# Shaping a nanobody against a Holdemanella glycosyltransferase

An isoleucine on a helix of this Holdemanella glycosyltransferase sits at the centre of the site, with the starting nanobody's side chains gathered around it. All structures and binding outcomes here are computed, and none has been measured.

Target sequence: MGAYDNCIILIPALQPDERLIQMIHGLHERGFHKIAVTDDGSSDDRQKYFQEVEIMGVKVIHHSKKMGKGVALRSALRLADEKIGESDFYITADCDGQYSPEDIEKVAKELLENPDCFVLGVRTYERKKVRK

Starting nanobody: QVKLQESGGGLVQPGESLTLSCAVSVRISDLFAVGWYRQAPGKQREMVASIKDDGTLYYLDSVKGRFTVSRDNTKNTVKLQMNSLKPEDTAIYYCNAYRYVGGRYYEYWGQGTQVTVSS

Here is the predicted structure of the unmutated complex.
């Protein structure tokens, strides 16, 4: 039983690069295995990154065009419900280098200390989101 | 515990071919994905080719059209056919497998086999 088995990480992605791969490796190393990614209409030359993370066990849903971060997060949440199952905590993160796997772990630890709420949050060089 | 054992590496000249083989200690049908990574000196390990349980394939852009990954579920082997080899393909090649059960991620690695393409 891993400490973060009750956490699902939701990642909206538009035009990702190798930093998405690095994020997934870092999350796996820290014990986060429930991850859903939305491809929010990325170009064909970016599809290799989504293919690679799918091989690593990440669930991916593709938009045919850019729909925006809010829609992308809702798509990732629906995908997680369908392919992973429900969880106590949901943590959102971007894959553009502003959020580290360490930052995500810090948020997860705070959520575990305050178990009475459903929280969508990201903590890095941007202001924390508490809910969606 | 999943054990992976590579074979087939060696020294070749540019343009030649090699076949890498990986013996897997469990049924490949029980694995989420099997495939190959490589690591050249001073570089990060990179996914070269992989095949998911549903048959979905991945190939690194620089090897696409030259390398073919395959699996034999009866013999529990994973193979990498490497054609038109180039000096930049020189690396240690690792057999790799993923198992995804109950929302948990499990990753397995072989010991590696050296492939050297002389310049």
């Amino acid at each position: 039983m891993g400490a973060y088995d009750n956490c699902i990480i939701l990642i909206p992605a538009l035009q990702p690069d190798e930093r998405l791969i690095q994020m997934i490796h870092g999350l796996h190393e820290r014990g986060f295995h429930k991850i859903a990614v939305t491809d929010d209409g990325s170009s064909d030359d970016r599809q290799k990154y989504f293919q690679e993370v799918e091989i690593m066990g990440v669930k991916v849903i593709h938009h045919s065009k850019k729909m925006g971060k809010g829609v992308a997060l809702r798509s990732a949440l629906r995908l997680a419900d369908e392919k992973i199952g429900e969880s106590d905590f949901y943590i959102t993160a971007d894959c553009d280098g502003q959020y580290s796997p360490e930052d995500i772990e810090k948020v997860a630890k705070e959520l575990l200390e305050n178990p009475d709420c459903f929280v969508l949050g990201v903590r890095t060089y941007e202001r924390k989101k508490v809910r969606k | 515990q999943v054990k992976l054992q590579e074979s087939g590496g060696g020294l070749v000249q540019p343009g030649e071919s090699l076949t890498l083989s990986c013996a897997v200690s469990v049924r490949i049908s029980d694995l989420f994905a099997v495939g190959w990574y490589r690591q050249a000196p001073g570089k990060q390990r990179e996914m070269v080719a992989s095949i998911k349980d549903d048959g979905t394939l991945y190939y690194l852009d620089s090897v696409k059209g030259r390398f073919t990954v395959s699996r034999d579920n009866t013999k529990n082997t994973v193979k990498l056919q490497m054609n038109s080899l180039k000096p930049e393909d020189t690396a240690i090649y690792y057999c790799n497998a993923y198992r995804y059960v109950g929302g948990r991620y499990y990753e397995y690695w072989g010991q590696g086999t050296q492939v050297t393409v002389s310049s």

Numbering runs sequentially along each chain, without an antibody scheme. The isoleucine is target I55, and it meets binder M47 from the framework, S50, K52 and Y58 from CDR2, and Y98 from CDR3. Each mutant is made from and compared with the baseline, meaning the best design so far. Mutations always belong to the binder.

## 1. G103L and Y105D

Is G103L with Y105D a gain, a loss or neutral for binding? It is a large predicted loss. In CDR3, G103 grazes target H33, while Y105 rests against target H28 and H33. The mutant adds bulk at one position and swaps a ring for a charge at the other. It has no reliable pose, so neither change can be singled out, and both are dropped.

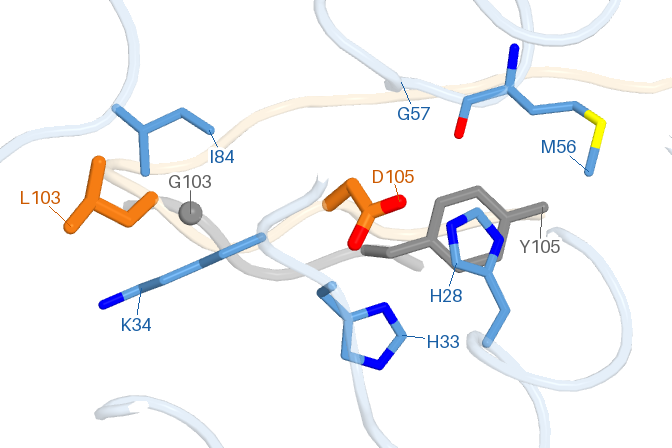
G103L and Y105D near target H28, H33 and K34, with old side chains in gray, new ones in orange and target residues in blue. These views use one predicted model apiece and draw its polar contacts as dashes; the discussion ignores those that don't recur across predictions.

## 2. F32Q and S50Y

Would F32Q with S50Y mature affinity? No, predicted affinity erodes sharply. F32 in CDR1 lies against target G57, and little S50 touches target I55. Glycine leaves its backbone exposed, which may suit a flat ring better than glutamine, and tyrosine may crowd the isoleucine. No dependable pose is available to check either idea.

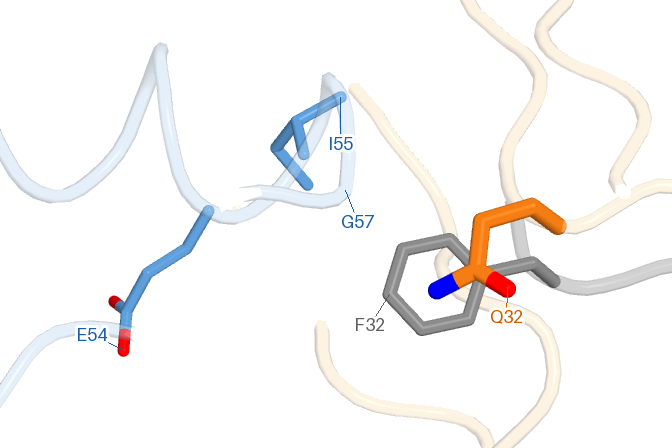
F32Q beside target E54, I55 and G57.

## 3. S50L and Y58F

Do S50L and Y58F disrupt association with the target? Yes, modelled association is badly disrupted. Both original residues touch target I55, and Y58 also reaches target Q51. Greasier side chains might seem natural beside an isoleucine, yet the mutant cannot be placed with confidence. Leucine's bulk or the loss of either hydroxyl could be responsible.

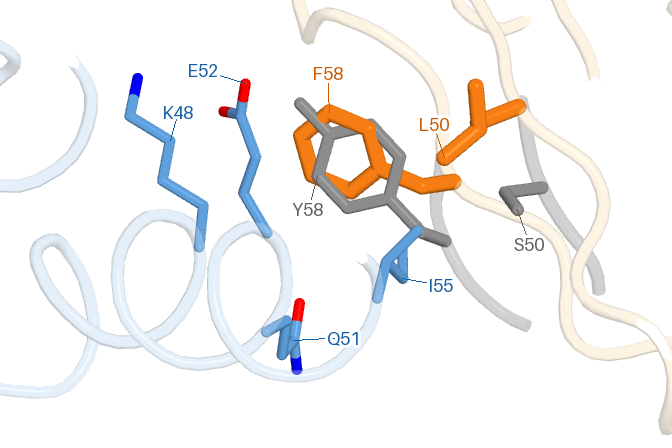
S50L and Y58F with target K48, Q51, E52 and I55.

## 4. A33Y and Y105W

Are A33Y and Y105W good or bad news for binding? They are very bad news in the prediction. A33 in CDR1 only brushes target I55, and Y105 leans on target H28 and H33. Both side chains grow, so crowding is plausible, although the new contacts are uncertain.

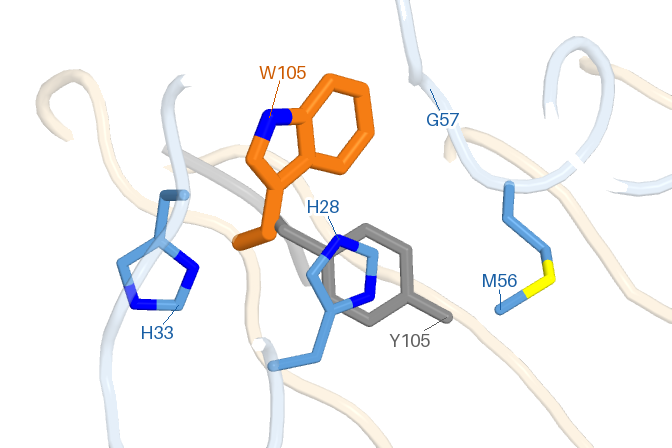
Y105W near target H28, H33, M56 and G57.

## 5. F32N and V101S

How do F32N and V101S affect affinity? Predicted affinity decreases greatly, and no clear pose emerges. Asparagine replaces the ring lying on target G57, while V101 in CDR3 has no lasting target contact to lose. That points toward F32N, but serine could also alter the shape of CDR3.

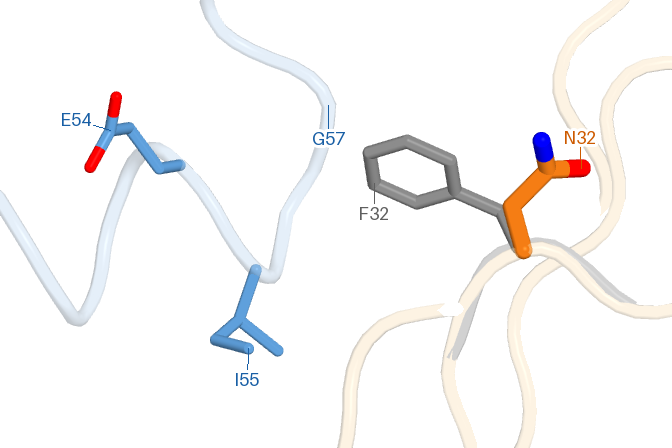
F32N overlaid on the baseline pose, near target E54, I55 and G57.

## 6. Y58K and R104N

What happens to affinity when Y58K and R104N are introduced? Computed affinity falls steeply. In the baseline, Y58 covers target Q51 and I55, and R104 in CDR3 forms a salt bridge with target D5. The mutant's placement is unresolved, but lysine lacks a broad ring face, and neutral asparagine cannot preserve the charge pair.

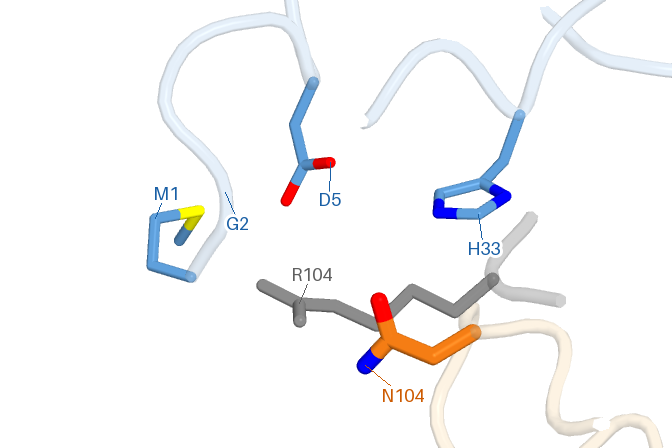
R104N overlaid on the baseline pose, near target G2, D5 and H33.

## 7. A33G and G103D

Should A33G with G103D count as a gain, a loss or neutral? It counts as a heavy predicted loss. A33 only skims target I55, as G103 does target H33. These faint contacts do not explain the result, and the mutant offers no trustworthy pose. Adding and removing glycines may change the shapes the loops prefer.

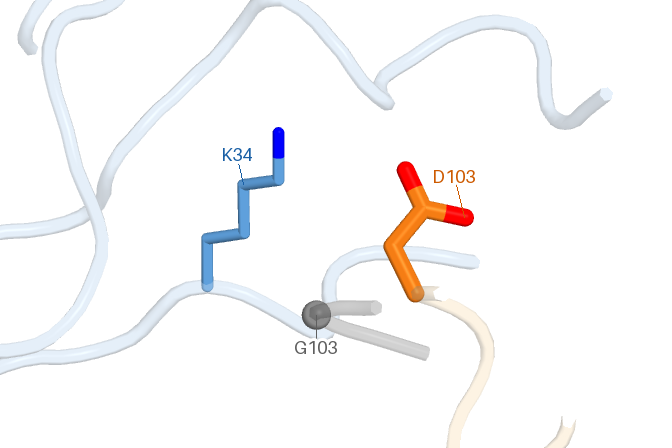
G103D overlaid on the baseline pose, near target K34.

## 8. G103L and R104H

Is G103L with R104H an affinity-maturing change? No, expected affinity erodes, and the pose becomes uncertain. Leucine adds bulk where glycine grazes target H33. Histidine is shorter than arginine and mostly uncharged, so it probably gives up the salt bridge to target D5.

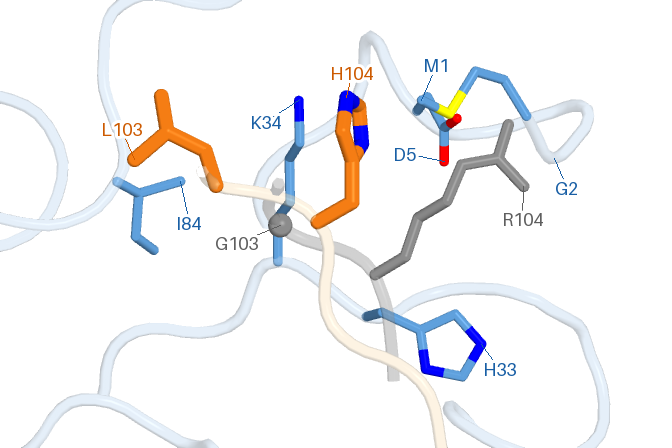
G103L and R104H with target D5, H33, K34 and I84.

## 9. F32N and A33L

Does F32N with A33L disturb the association? Yes, severely, according to the prediction. These neighbouring CDR1 mutations remove the ring on target G57 and enlarge the side chain beside target I55. Lost packing and crowding are both possible, with no settled pose to separate them.

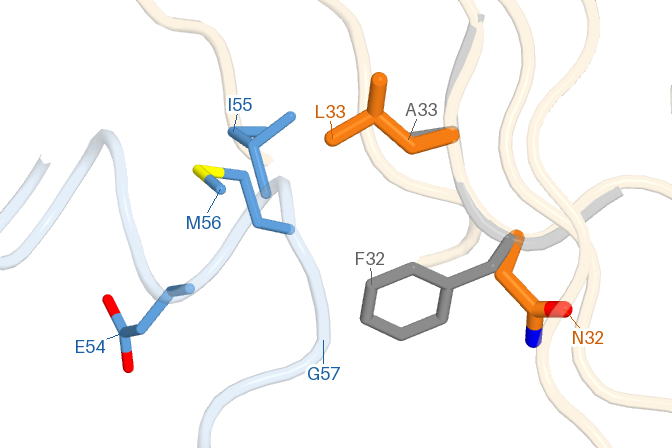
F32N and A33L overlaid on the baseline pose, near target I55, M56 and G57.

## 10. A33G and K52R

What sort of news do A33G and K52R bring? They bring very bad news for predicted binding. A33 brushes target I55 and K52 lies against it, but the mutant finds no convincing pose. Both swaps look mild, yet glycine loosens a backbone and arginine has a broader tip than lysine. Either could upset the fit.

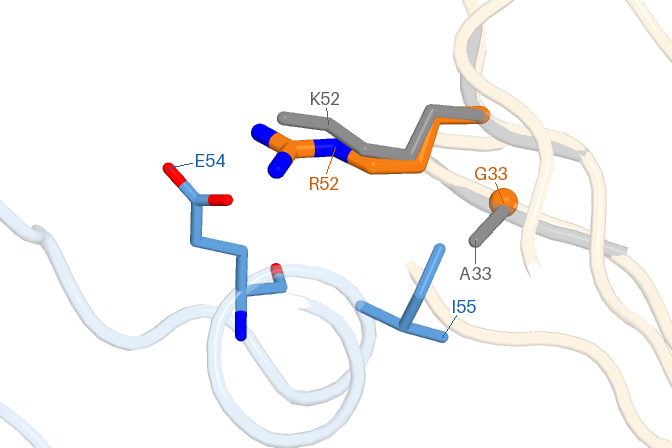
A33G and K52R overlaid on the baseline pose, near target E54 and I55.

## 11. S50E and Y105D

What effect do S50E and Y105D have on affinity? Modelled affinity decreases sharply. Acids replace the serine against target I55 and the tyrosine against target H28 and H33. Their contacts cannot be assigned, though burying a charge beside an isoleucine would probably be costly.

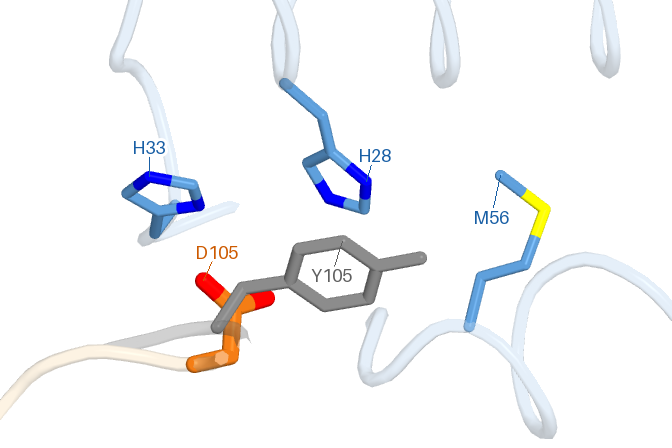
Y105D overlaid on the baseline pose, near target H28, H33 and M56.

## 12. F32L and E107F

Where does affinity go with F32L and E107F? Predicted affinity falls, so the starting design remains the baseline. Leucine keeps the hydrophobic character of F32 but lacks the flat face it presents to target G57. E107 in CDR3 has no consistent target contact here. Without a reliable new pose, either mutation could be the cause.

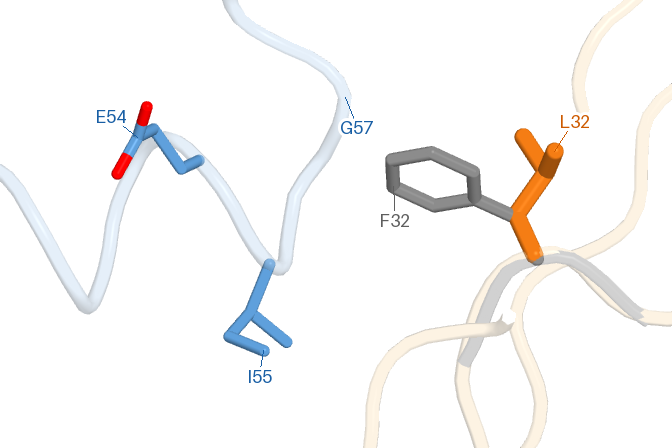
F32L overlaid on the baseline pose, near target E54, I55 and G57.

## 13. Y105S and Y106D

Is Y105S with Y106D a gain, a loss or neutral? It is a large predicted gain, and both mutations join the baseline. Where Y105 leans on target H28 and H33, S105 uses its backbone to hydrogen bond with both the backbone and side chain of H33. Its hydroxyl bonds to the backbone of target M56, and it nestles against target G57. D106 lightly touches target H33, whereas Y106 has no regular partner.

Elsewhere, binder Y37 now meets target H25 and binder Y100 bonds to the backbone of target K83, while binder Y58 leaves target Q51. A small polar residue may let CDR3 settle closer, although the paired mutations prevent us from crediting serine alone.

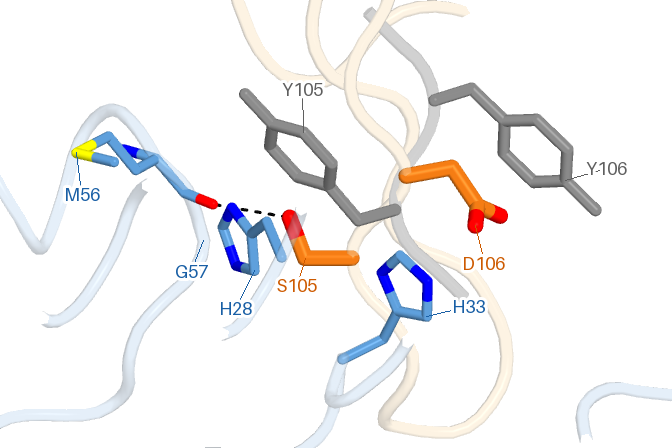
Y105S and Y106D with target H28, H33, M56 and G57.

## 14. F32R and S50L

Would F32R with S50L mature the new baseline's affinity? No, predicted affinity erodes badly. F32 now touches target I55 as well as G57, and S50 still sits against I55. The mutant has no credible pose, perhaps because it brings both charge and bulk to a snug, nonpolar patch.

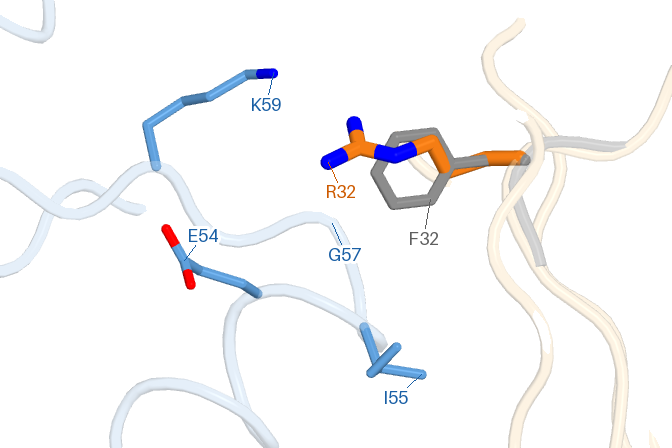
F32R overlaid on the baseline pose, near target E54, I55, G57 and K59.

## 15. D53N and E107P

Do D53N and E107P disrupt association? No, modelled association is strongly promoted, and both are carried forward. In the baseline, E107 hydrogen bonds to target H25, whereas proline rests against target H28. Its ring supplies a nonpolar surface and may stiffen CDR3 in a useful shape. Position 53 in CDR2 has no stable target contact before or after, but removing its charge could contribute too.

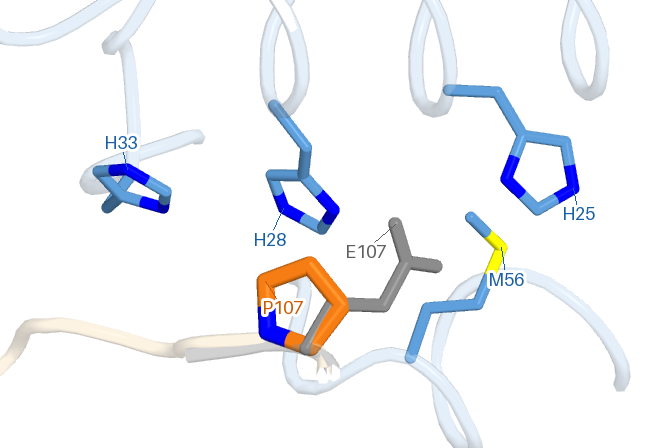
E107P with target H25, H28, H33 and M56.

## 16. Y100E and D106L

Are Y100E and D106L good or bad news? They are neither, since predicted binding is about the same, and the baseline stays. In CDR3, Y100 lies along target K59 and bonds to the backbone of target K83, while E100 forms a salt bridge with K59 instead. L106 touches target H33 just as D106 does, but binder R104 loses its hydrogen bond to that histidine. The gains and losses may simply cancel.

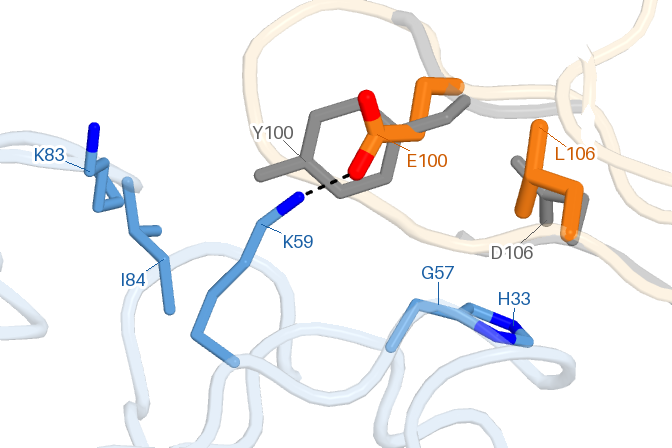
Y100E and D106L with target H33, K59 and K83.

## 17. S50M and G103W

What happens to affinity with S50M and G103W? Predicted affinity falls steeply, and neither is kept. M50 retains contact with target I55. W103 presses against target K83 and I84, whereas glycine only skims target H33, K34 and I84. However, binder Y58 loses its hydrogen bond and packing with target E52, and binder D61 loses its salt bridge to target K48. The added bulk may tilt the nanobody away from those helical residues.

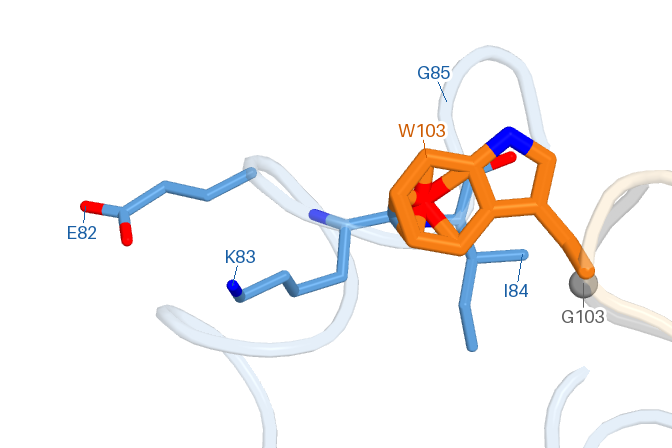
G103W near target E82, K83, I84 and G85.

## What this target wants

The best design is mutant 15, which carries D53N, Y105S, Y106D and E107P and is predicted to bind far better than the start.

Final nanobody: QVKLQESGGGLVQPGESLTLSCAVSVRISDLFAVGWYRQAPGKQREMVASIKNDGTLYYLDSVKGRFTVSRDNTKNTVKLQMNSLKPEDTAIYYCNAYRYVGGRSDPYWGQGTQVTVSS

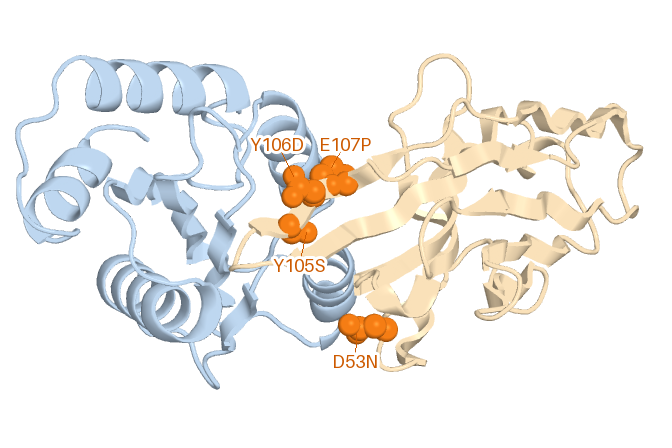
The final complex, with the target in pale blue, the binder in pale orange and the side chains that differ from the start as orange spheres.

The predictions favor a close fit around target I55, M56 and G57, supplied by the binder's aromatic F32, Y58 and Y98, the long side chains of M47 and K52, and a small S50. Beside target H33, they favor the small, hydrogen-bonding S105, while position 106 appears to accept aspartate or leucine. Binder rings meet the helical histidines, with P107 on target H28, and Y37 and W109 on target H25. Complementary charges pair binder R104 with target D5 and binder D61 with target K48.

The predictions argue against replacing binder F32 or R104, enlarging S50 or G103, or resizing A33. Because every mutant carries a pair of mutations, these cautions reflect recurring patterns and do not isolate the effect of any single residue.